Biochemist: An aspartate on a strand stands out among the loops and helices of this site on putative exosome complex component RRP41 from Bdelloidea.

The target is: MSTPMDTSSLPIKNKSNQLTSTLTTDYIAGSDLISIEGYRQDGRKPNELRHFRVSFNVVPDADGSCYMEHGNCKLLATIYGPYEGESRSNQEQAIITCDFSMTSYCVSERRLRTFGDMKSQRLQMAIQRVFQQAIITETYPKSQIDIYLKILQSDGNDYSPCVNATTLAFINAGIPMKDFVCSSTVGYIQNKCIIDLNQQEEQQKSPQLTLTIMPQRDDIVALTCESRVHHDIYNEMLDAATRANLQLFDLMKQAVINQLKTVLHVL

The starting nanobody is: EVQLVESGGGLVQPGGSLRLSCAASGGTPRGNVRGWFRQAPGKEREFVAAIRMNLKVPAYADSVKGRFTISADNSKNTAYLQMNSLKPEDTAVYYCAKQRSANGYDWGQGTLVTVSS

Computed backbone of the complex, before any changes:
């Protein structure tokens, strides 16, 4: 049974009939991202993930691939390798690289390209570090594995969907991993932890925490919190992020099982 | 290249149990999936169970859920299929499969399981 949404709290957008209210309501109204009944603006409860859908082996020439829809975020992760690296390398393990790009239809944004380049490089480095840790790289000495990530549509934090899609792409490639890698972002809004933030929720100036784990090993791979928060709030957010990542783990595990049944049926 | 050595097949009475083993050697250290298929006389090969070895994520055909358990021992590069509550319908040649790539699998020679009085 659905709970009716309080439309009196919806943002006012039209210029002509809300000029005075638009100019003054930012300081008074705030954003009612969570209704009295406990629903977020997209209809979710605080502890609900966005819609999650994946397709494997979508790039036949790649060694592994995953197309992922998570909420309104749509992305493609593609794996190439392992292949022999340079002969001068005397490394005992594989080197992981990441190339990240976004589909853009904006042609005029010099500021966006410059800013995106820095964010893209940071995201690439973060992904490389995560998977250098998560892949059993000792299996492939003197080798290289390339990760290609392409964001087709963004809905807030791109890092976590990239981690999750890359995990599934590596599994599709059959490259040994220590564990699944699961990542999500939680926020503290209106005295509640809400999980799996969308773009609207991330644009708030509220505390946010991104947690990346290996769920079966019970390891934290990465943890970032963009605000200083009271210790009690921090712990609450960490607990919520952990539970959110375990929900993600279940979804990703089920996707892997379903894909395995489909592929092996055709064999 | 890769070699798959299957063992554990045989004759068993209905309600009995057998444990199949699939040890892999050779080939590249790729393809983390190990699976079991079976083919009864006059029938097409059908999926039984599979597991992702390092992640320990199993999958089962509906016809064997609750009766068969697939497991992995990574130190021996071996997958096991524990078959309990066996029925005459389970009589088949059981084949081990190992993932070679996203698109390819290698197969064993097969081991016969016969369930009859």
């Amino acid at each position: 049974m659905s709970t009716p949404m309080d439309t009196s709290s919806l943002p006012i957008k039209n210029k002509s009939n809300q000029l005075t209210s638009t100019l003054t309501t930012d300081y008074i109204a705030g954003s009612d991202l969570i209704s009295i009944e406990g629903y977020r603006q997209d209809g979710r409860k605080p502890n609900e993930l966005r819609h999650f859908r994946v397709s494997f082996n979508v790039v036949p020439d790649a060694d592994g691939s995953c197309y992922m829809e998570h909420g309104n975020c749509k992305l493609l992760a593609t794996i190439y390798g392992p292949y022999e690296g340079e002969s001068r390398s005397n490394q005992e393990q594989a080197i992981i690289t990441c190339d990240f790009s976004m589909t853009s239809y904006c042609v005029s944004e010099r500021r966006l390209r410059t800013f995106g380049d820095m964010k893209s490089q940071r995201l690439q480095m973060a992904i490389q570090r995560v998977f250098q840790q998560a892949i059993i790289t000792e299996t492939y000495p003197k080798s290289q594995i390339d990760i290609y990530l392409k964001i087709l549509q963004s809905d807030g934090n791109d890092y976590s969907p990239c981690v999750n899609a890359t995990t599934l792409a590596f599994i599709n490639a059959g490259i040994p991993m220590k564990d699944f890698v699961c990542s999500s972002t939680v926020g503290y809004i209106q005295n509640k932890c809400i999980i799996d933030l969308n773009q609207q929720e991330e644009q708030q100036k509220s505390p946010q925490l991104t947690l990346t784990i290996m769920p079966q090993r019970d390891d934290i791979v990465a943890l970032t919190c963009e605000s200083r928060v009271h210790h009690d709030i921090y712990n609450e957010m960490l607990d919520a992020a952990t539970r959110a990542n375990l929900q993600l783990f279940d979804l990703m595990k089920q996707a892997v099982i379903n894909q395995l049944k489909t592929v092996l049926h055709v064999l | 290249e890769v070699q798959l050595v299957e063992s554990g097949g045989g004759l068993v009475q209905p309600g009995g149990s057998l444990r199949l083993s699939c040890a892999a050697s050779g080939g590249t250290p790729r393809g983390n999936v190990r699976g079991w298929f079976r083919q009864a006389p006059g029938k097409e090969r059908e999926f039984v169970a599979a597991i992702r070895m390092n992640l320990k994520v199993p999958a089962y055909a509906d016809s064997v859920k609750g009766r068969f358990t697939i497991s992995a021992d990574n130190s021996k590069n071996t997958a096991y299929l524990q078959m309990n509550s066996l029925k005459p319908e389970d009589t088949a040649v059981y084949y081990c499969a190992k993932q070679r790539s996203a698109n390819g699998y290698d197969w064993g020679q097969g081991t016969l399981v016969t369930v009859s009085s």

Structural biologist: Every structure and outcome here is predicted, and none is measured. Numbering runs sequentially along each chain. That aspartate, target Asp63, forms a salt bridge with binder Arg30. Each round modifies the incumbent, the best design so far.

Biochemist: If binder Pro29 to Leu, Arg30 to Ile and Gln99 to Pro were the only differences, would binding stay the same?

Structural biologist: No, predicted binding falls. Pro99 reaches target Val263 and Leu264, but the pose shifts, position 29 leaves target Thr139 and Tyr140, and the Asp63 salt bridge disappears. No single change can be blamed.

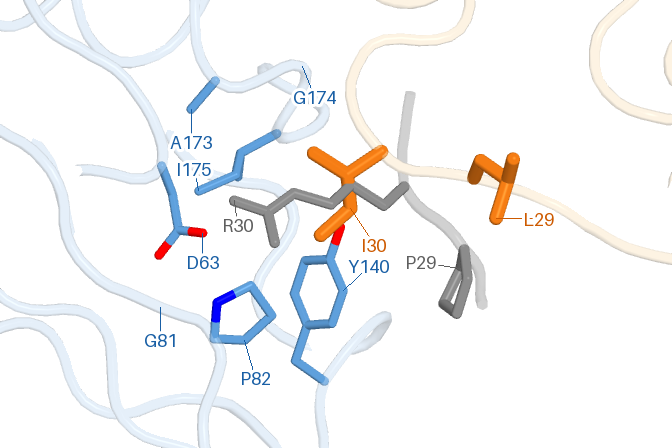
Binder Arg30 to Ile and Pro29 to Leu near target Asp63 and Tyr140, with old side chains gray, new ones orange and target residues blue. These views use one predicted model apiece and draw its polar contacts as dashes; the text follows the consensus of the predictions, so the two can differ.

Biochemist: Rate binder Gly31 to Ala, Arg52 to Trp and Val57 to Asp: helpful, harmful or neutral?

Structural biologist: Harmful, as modelled. Ala31 adds packing, but Trp52 lacks arginine's hydrogen bonds to target Ile171 and Gln259. Asp57 pairs with target Lys253 while abandoning Phe180 and Ile257, perhaps a poor trade for nonpolar contact.

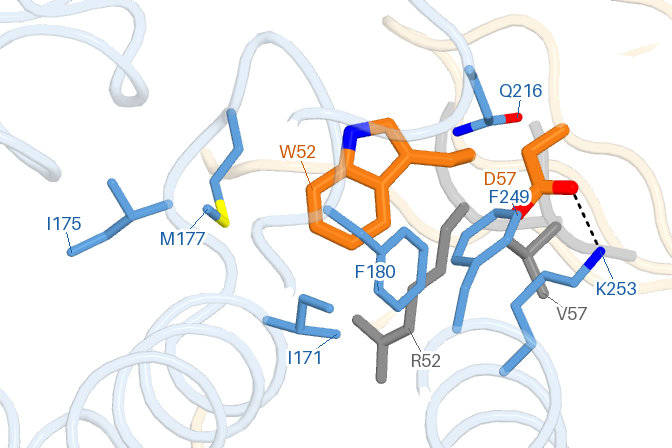
Binder Arg52 to Trp and Val57 to Asp near target Ile171, Phe180 and Lys253.

Biochemist: Does binder Pro29 to Val weaken or strengthen the grip?

Structural biologist: It weakens the predicted grip. Proline lies against target Thr139 and Tyr140, with a backbone hydrogen bond to the latter; valine only grazes target Pro176. Proline's rigidity may hold CDR1 in place.

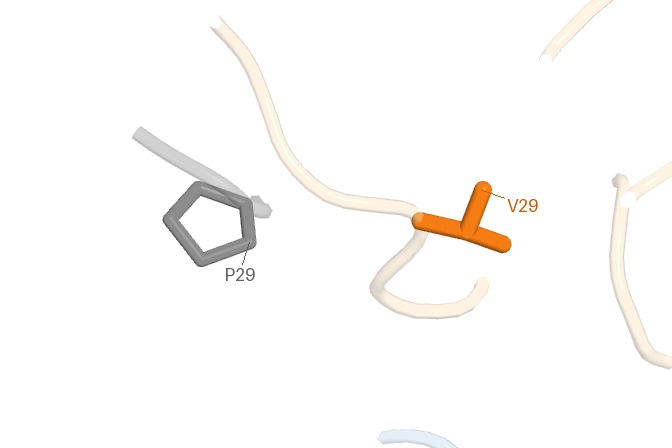
Binder Pro29 to Val, with the old binder laid onto the new pose.

Biochemist: Would binding stay the same with binder Asn54 to Thr?

Structural biologist: No, predicted binding rises greatly, making this the incumbent. Asparagine only brushes target Ile136, Pro176 and Met177. Threonine packs against the first two and hydrogen-bonds to Met177's backbone. Its methyl and hydroxyl seem to suit a nonpolar patch edged by exposed backbone.

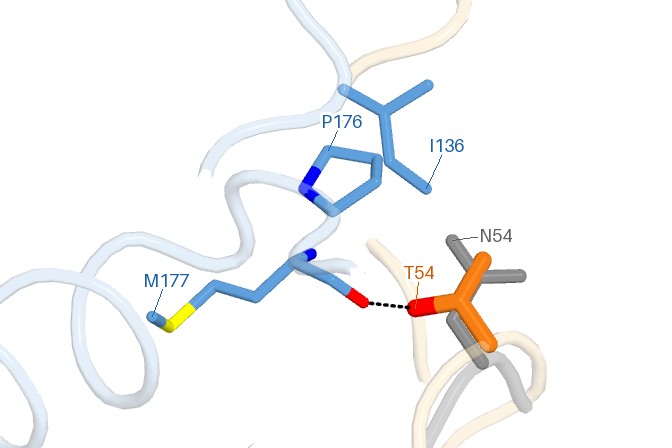
Binder Asn54 to Thr beside target Ile136, Pro176 and Met177.

Biochemist: How does binder Ala59 to Leu rate?

Structural biologist: It hurts badly in the prediction. Alanine rests on target Lys261, whereas leucine meets target Lys253, Val256 and Ile257. Binder framework contacts with target His265 and Leu267 are lost, suggesting that the extra bulk displaces the nanobody.

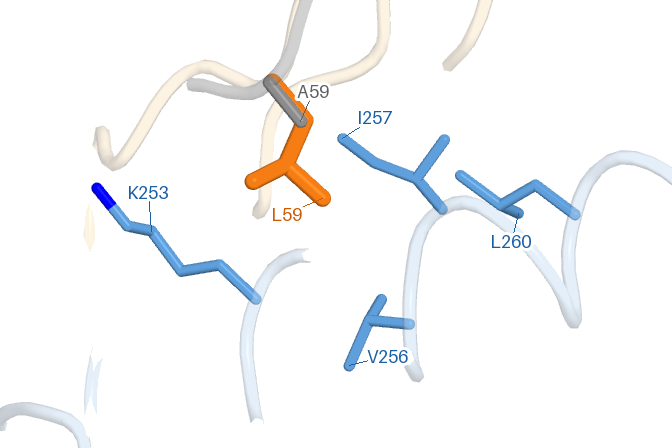
Binder Ala59 to Leu near target Lys253, Val256 and Ile257, with the old binder laid onto the new pose.

Biochemist: Does binder Ala102 to Lys loosen or tighten the hold?

Structural biologist: It tightens the computed hold and joins the incumbent. Alanine hardly reaches the target. Lysine hydrogen-bonds to target Asn57 and the backbones of target Pro60 and Ala62, plausibly because its length brings an amino group within reach.

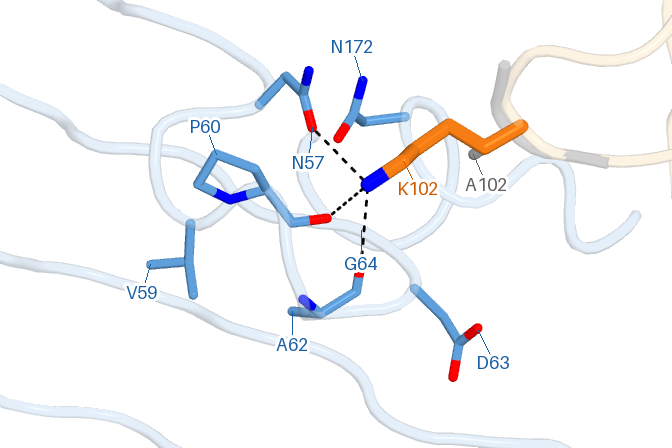
Binder Ala102 to Lys near target Asn57, Pro60 and Ala62.

Biochemist: Would binder Pro29 to Leu, Arg30 to His and Lys102 to Glu leave binding unchanged?

Structural biologist: No, it is expected to decrease. Leu29 moves to target Pro176, His30 exchanges the Asp63 salt bridge for target Tyr140, and Glu102 loses lysine's hydrogen bonds. Removing positive charge near Asp63 may contribute, though the effects are inseparable.

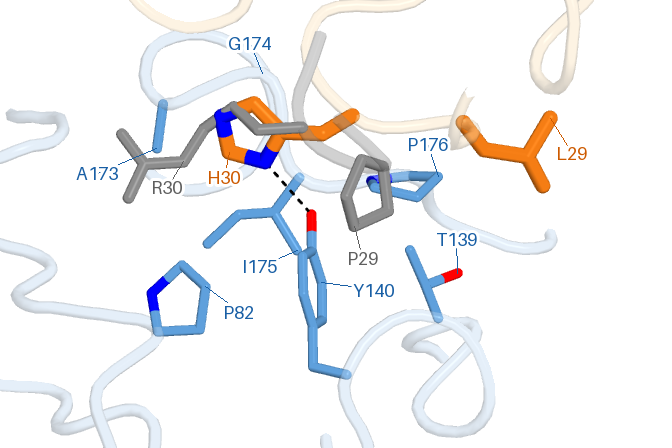
Binder Arg30 to His and Pro29 to Leu near target Tyr140 and Pro176.

Biochemist: Does binder Gln99 to Ile help, hurt or do neither?

Structural biologist: It hurts predicted binding severely. Glutamine just skims target Gly174, while isoleucine packs against target Leu264. Elsewhere, binder Asp62 loses its salt bridge to target Lys261, and binder Lys65 approaches that like charge. The damage may be indirect.

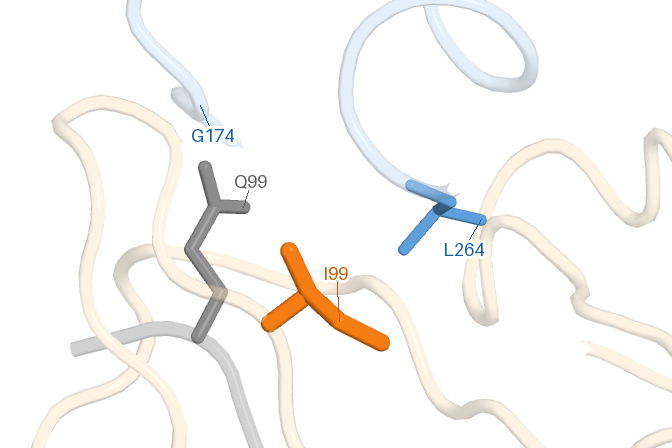
Binder Gln99 to Ile near target Gly174 and Leu264.

Biochemist: Is the grip weaker or stronger with binder Tyr105 to Phe?

Structural biologist: Weaker, by prediction. Both rings cover target Leu264 and Leu267. Binder Arg52 loses its hydrogen bond to target Ile171's backbone, but the contacts do not explain why the hydroxyl matters.

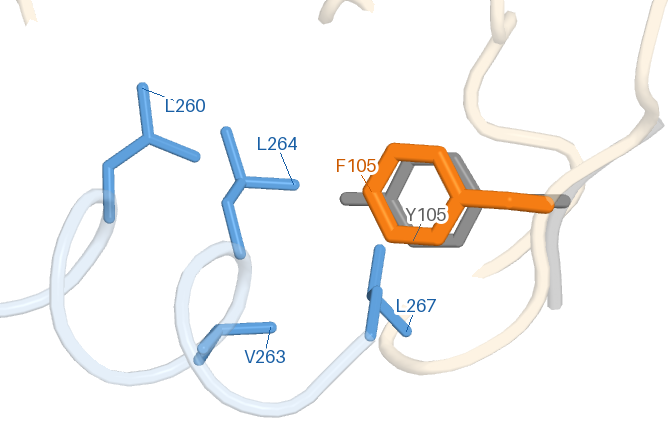
Binder Tyr105 to Phe beside target Leu264 and Leu267.

Biochemist: If binder Leu55 to Phe were the only difference, would binding hold steady?

Structural biologist: No, predicted binding drops sharply. Leucine nestles among target Ile171, Met177, Asp179 and Phe180, its backbone bonded to target Gln216. With phenylalanine, the binder's placement is too uncertain to reveal a cause.

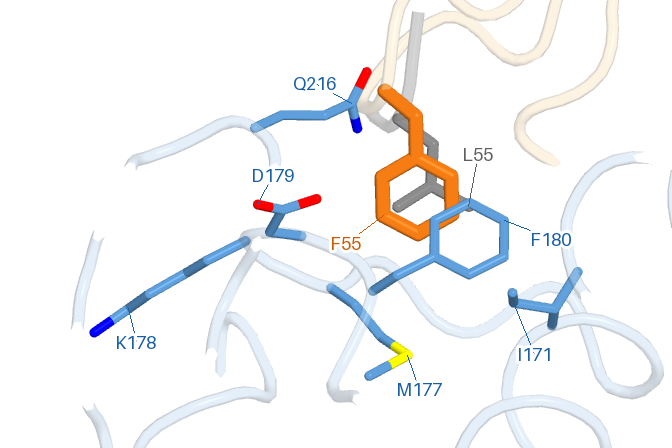
Binder Leu55 to Phe near target Ile171, Met177 and Phe180.

Biochemist: Rate binder Arg52 to Leu, Asn103 to Phe and Gly104 to Glu together.

Structural biologist: They help in the model, and all enter the incumbent. Leu52 gives up arginine's packing and hydrogen bond at target Ile171, and position 104 still makes no lasting contact. Phe103, unlike the asparagine, leans on target Asn57 and Val263. That packing could explain the gain, but it is not isolated.

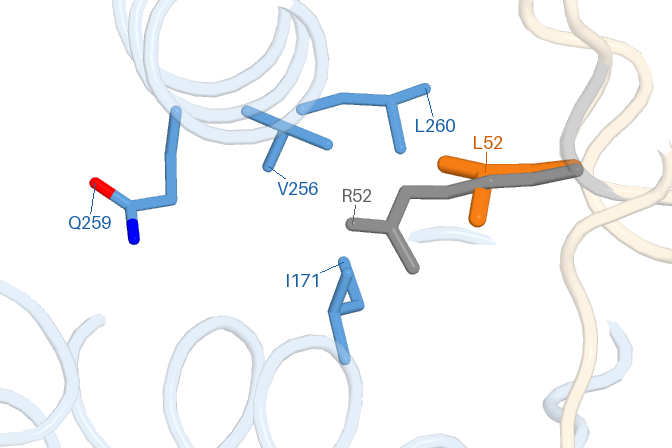
Binder Arg52 to Leu near target Ile171 and Val256.

Biochemist: Does binder Lys102 to Leu weaken or strengthen the hold?

Structural biologist: Neither; predicted binding is essentially unchanged, and lysine stays. Leucine loses the hydrogen bonds to target Asn57 and Ala62 and the packing on Asp63. Those contacts appear dispensable in this incumbent.

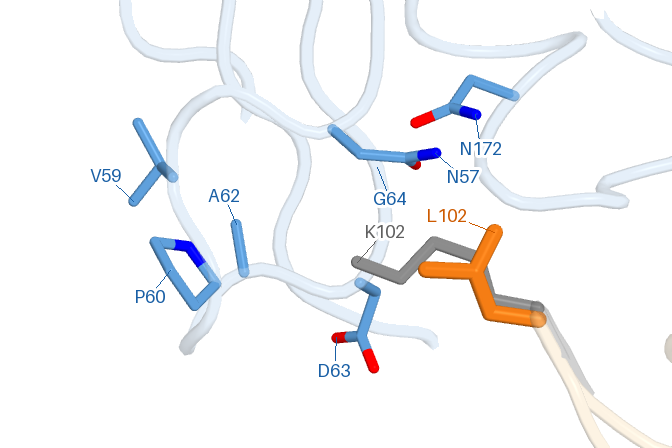
Binder Lys102 to Leu near target Asn57, Ala62 and Asp63.

Biochemist: Would binding be the same with binder Arg30 to Pro, Val33 to Ile and Leu55 to Tyr?

Structural biologist: No, computed binding declines. Ile33 adds target Leu264. Tyr55 keeps leucine's contacts and bonds to the backbones of target Ile175 and Met177, so a ring can fit there. But Pro30 forfeits Asp63, and neighboring backbone bonds to target Tyr140 and Gly174 vanish, possibly outweighing the gains.

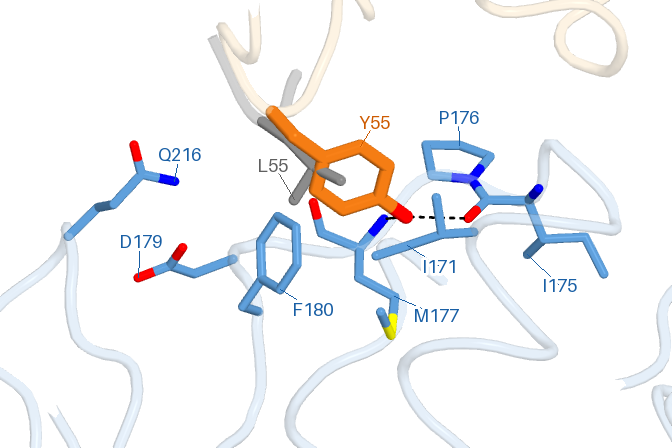
Binder Leu55 to Tyr near target Ile175, Met177 and Phe180.

Biochemist: Is binder Ala50 to Tyr helpful, harmful or neutral?

Structural biologist: Harmful, the prediction says. Tyrosine presses on target Leu260 and Leu264, which alanine scarcely reaches, but binder Ala59 and Tyr60 lose target Lys261. The ring may prop the surfaces apart.

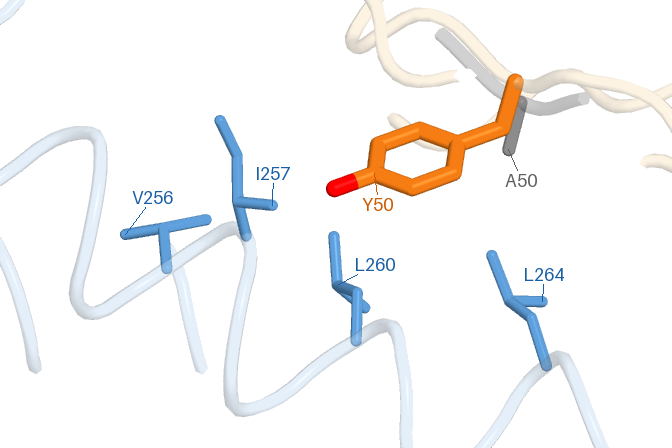
Binder Ala50 to Tyr beside target Leu260 and Leu264.

Biochemist: Does binder Gln99 to Leu loosen or tighten the grip?

Structural biologist: It greatly loosens the modelled grip. Leucine makes no stable target contact, binder Pro29 loses its bond to target Tyr140, and binder Arg30 loses some hold on Asp63. Given the isoleucine result, glutamine may support the binder's loop arrangement.

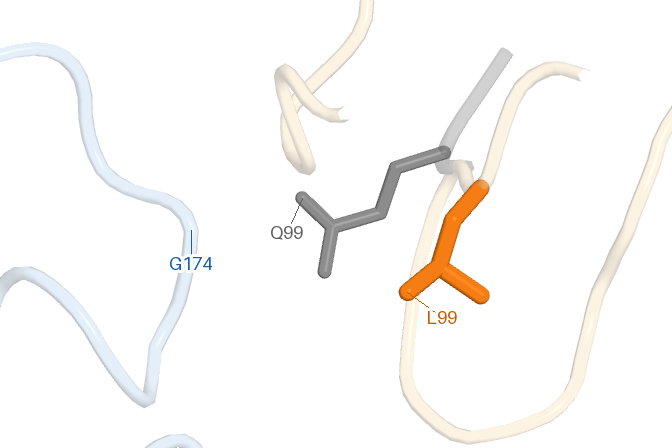
Binder Gln99 to Leu near target Gly174.

Biochemist: Would binder Thr28 to Ser, Gly31 to Tyr and Lys102 to Arg leave binding the same?

Structural biologist: Yes, about the same by prediction, so the incumbent stands. Position 28 stays clear of the target, Tyr31 adds packing on target Gly174, and Arg102 bonds much as lysine does. Binder Pro29 loses target Tyr140, so gains and losses may cancel.

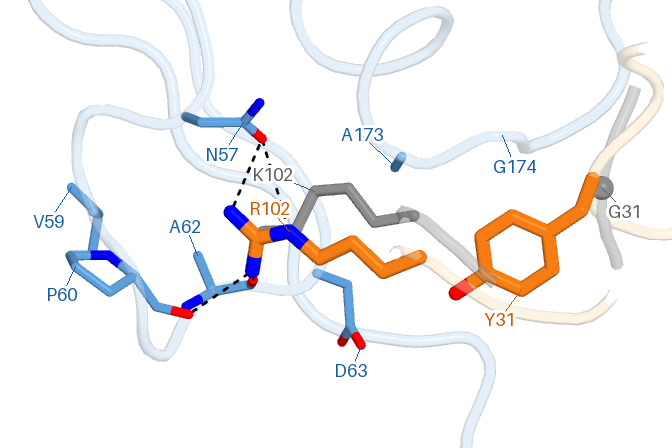
Binder Lys102 to Arg and Gly31 to Tyr near target Asn57, Ala62 and Gly174.

Biochemist: Which design is best overall?

Structural biologist: The one carrying Arg52 to Leu, Asn54 to Thr, Ala102 to Lys, Asn103 to Phe and Gly104 to Glu. Its predicted binding far exceeds the starting design's, and its interface is modelled confidently.

Its sequence is: EVQLVESGGGLVQPGGSLRLSCAASGGTPRGNVRGWFRQAPGKEREFVAAILMTLKVPAYADSVKGRFTISADNSKNTAYLQMNSLKPEDTAVYYCAKQRSKFEYDWGQGTLVTVSS

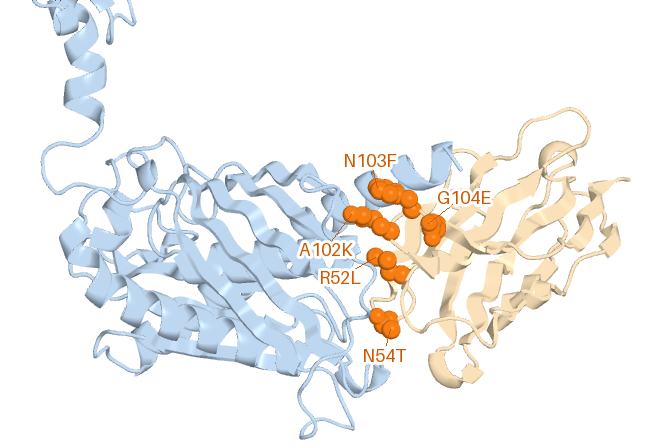
The whole final complex, with the target pale blue, the binder pale orange and side chains that differ from the start as orange spheres.

Biochemist: What does this target want from a binder?

Structural biologist: In CDR1, the predictions favor rigid Pro29 against target Tyr140 and positive Arg30 at target Asp63. In CDR2, they favor Thr54 for packing and a hydrogen bond to target Met177's backbone, with aliphatic Leu55 and Val57 around target Phe180. Binder Phe37, Phe47, Tyr105 and Trp107 supply aromatic cover for target Leu264 and Leu267. Binder Phe103 adds packing, though its individual benefit is uncertain, and position 102 accepts lysine, leucine and apparently arginine.

They disfavor bulk at binder positions 50 and 59, phenylalanine at 55 or 105, and aliphatic replacements for Gln99. Extra nonpolar contact tends not to pay when it costs established contacts elsewhere.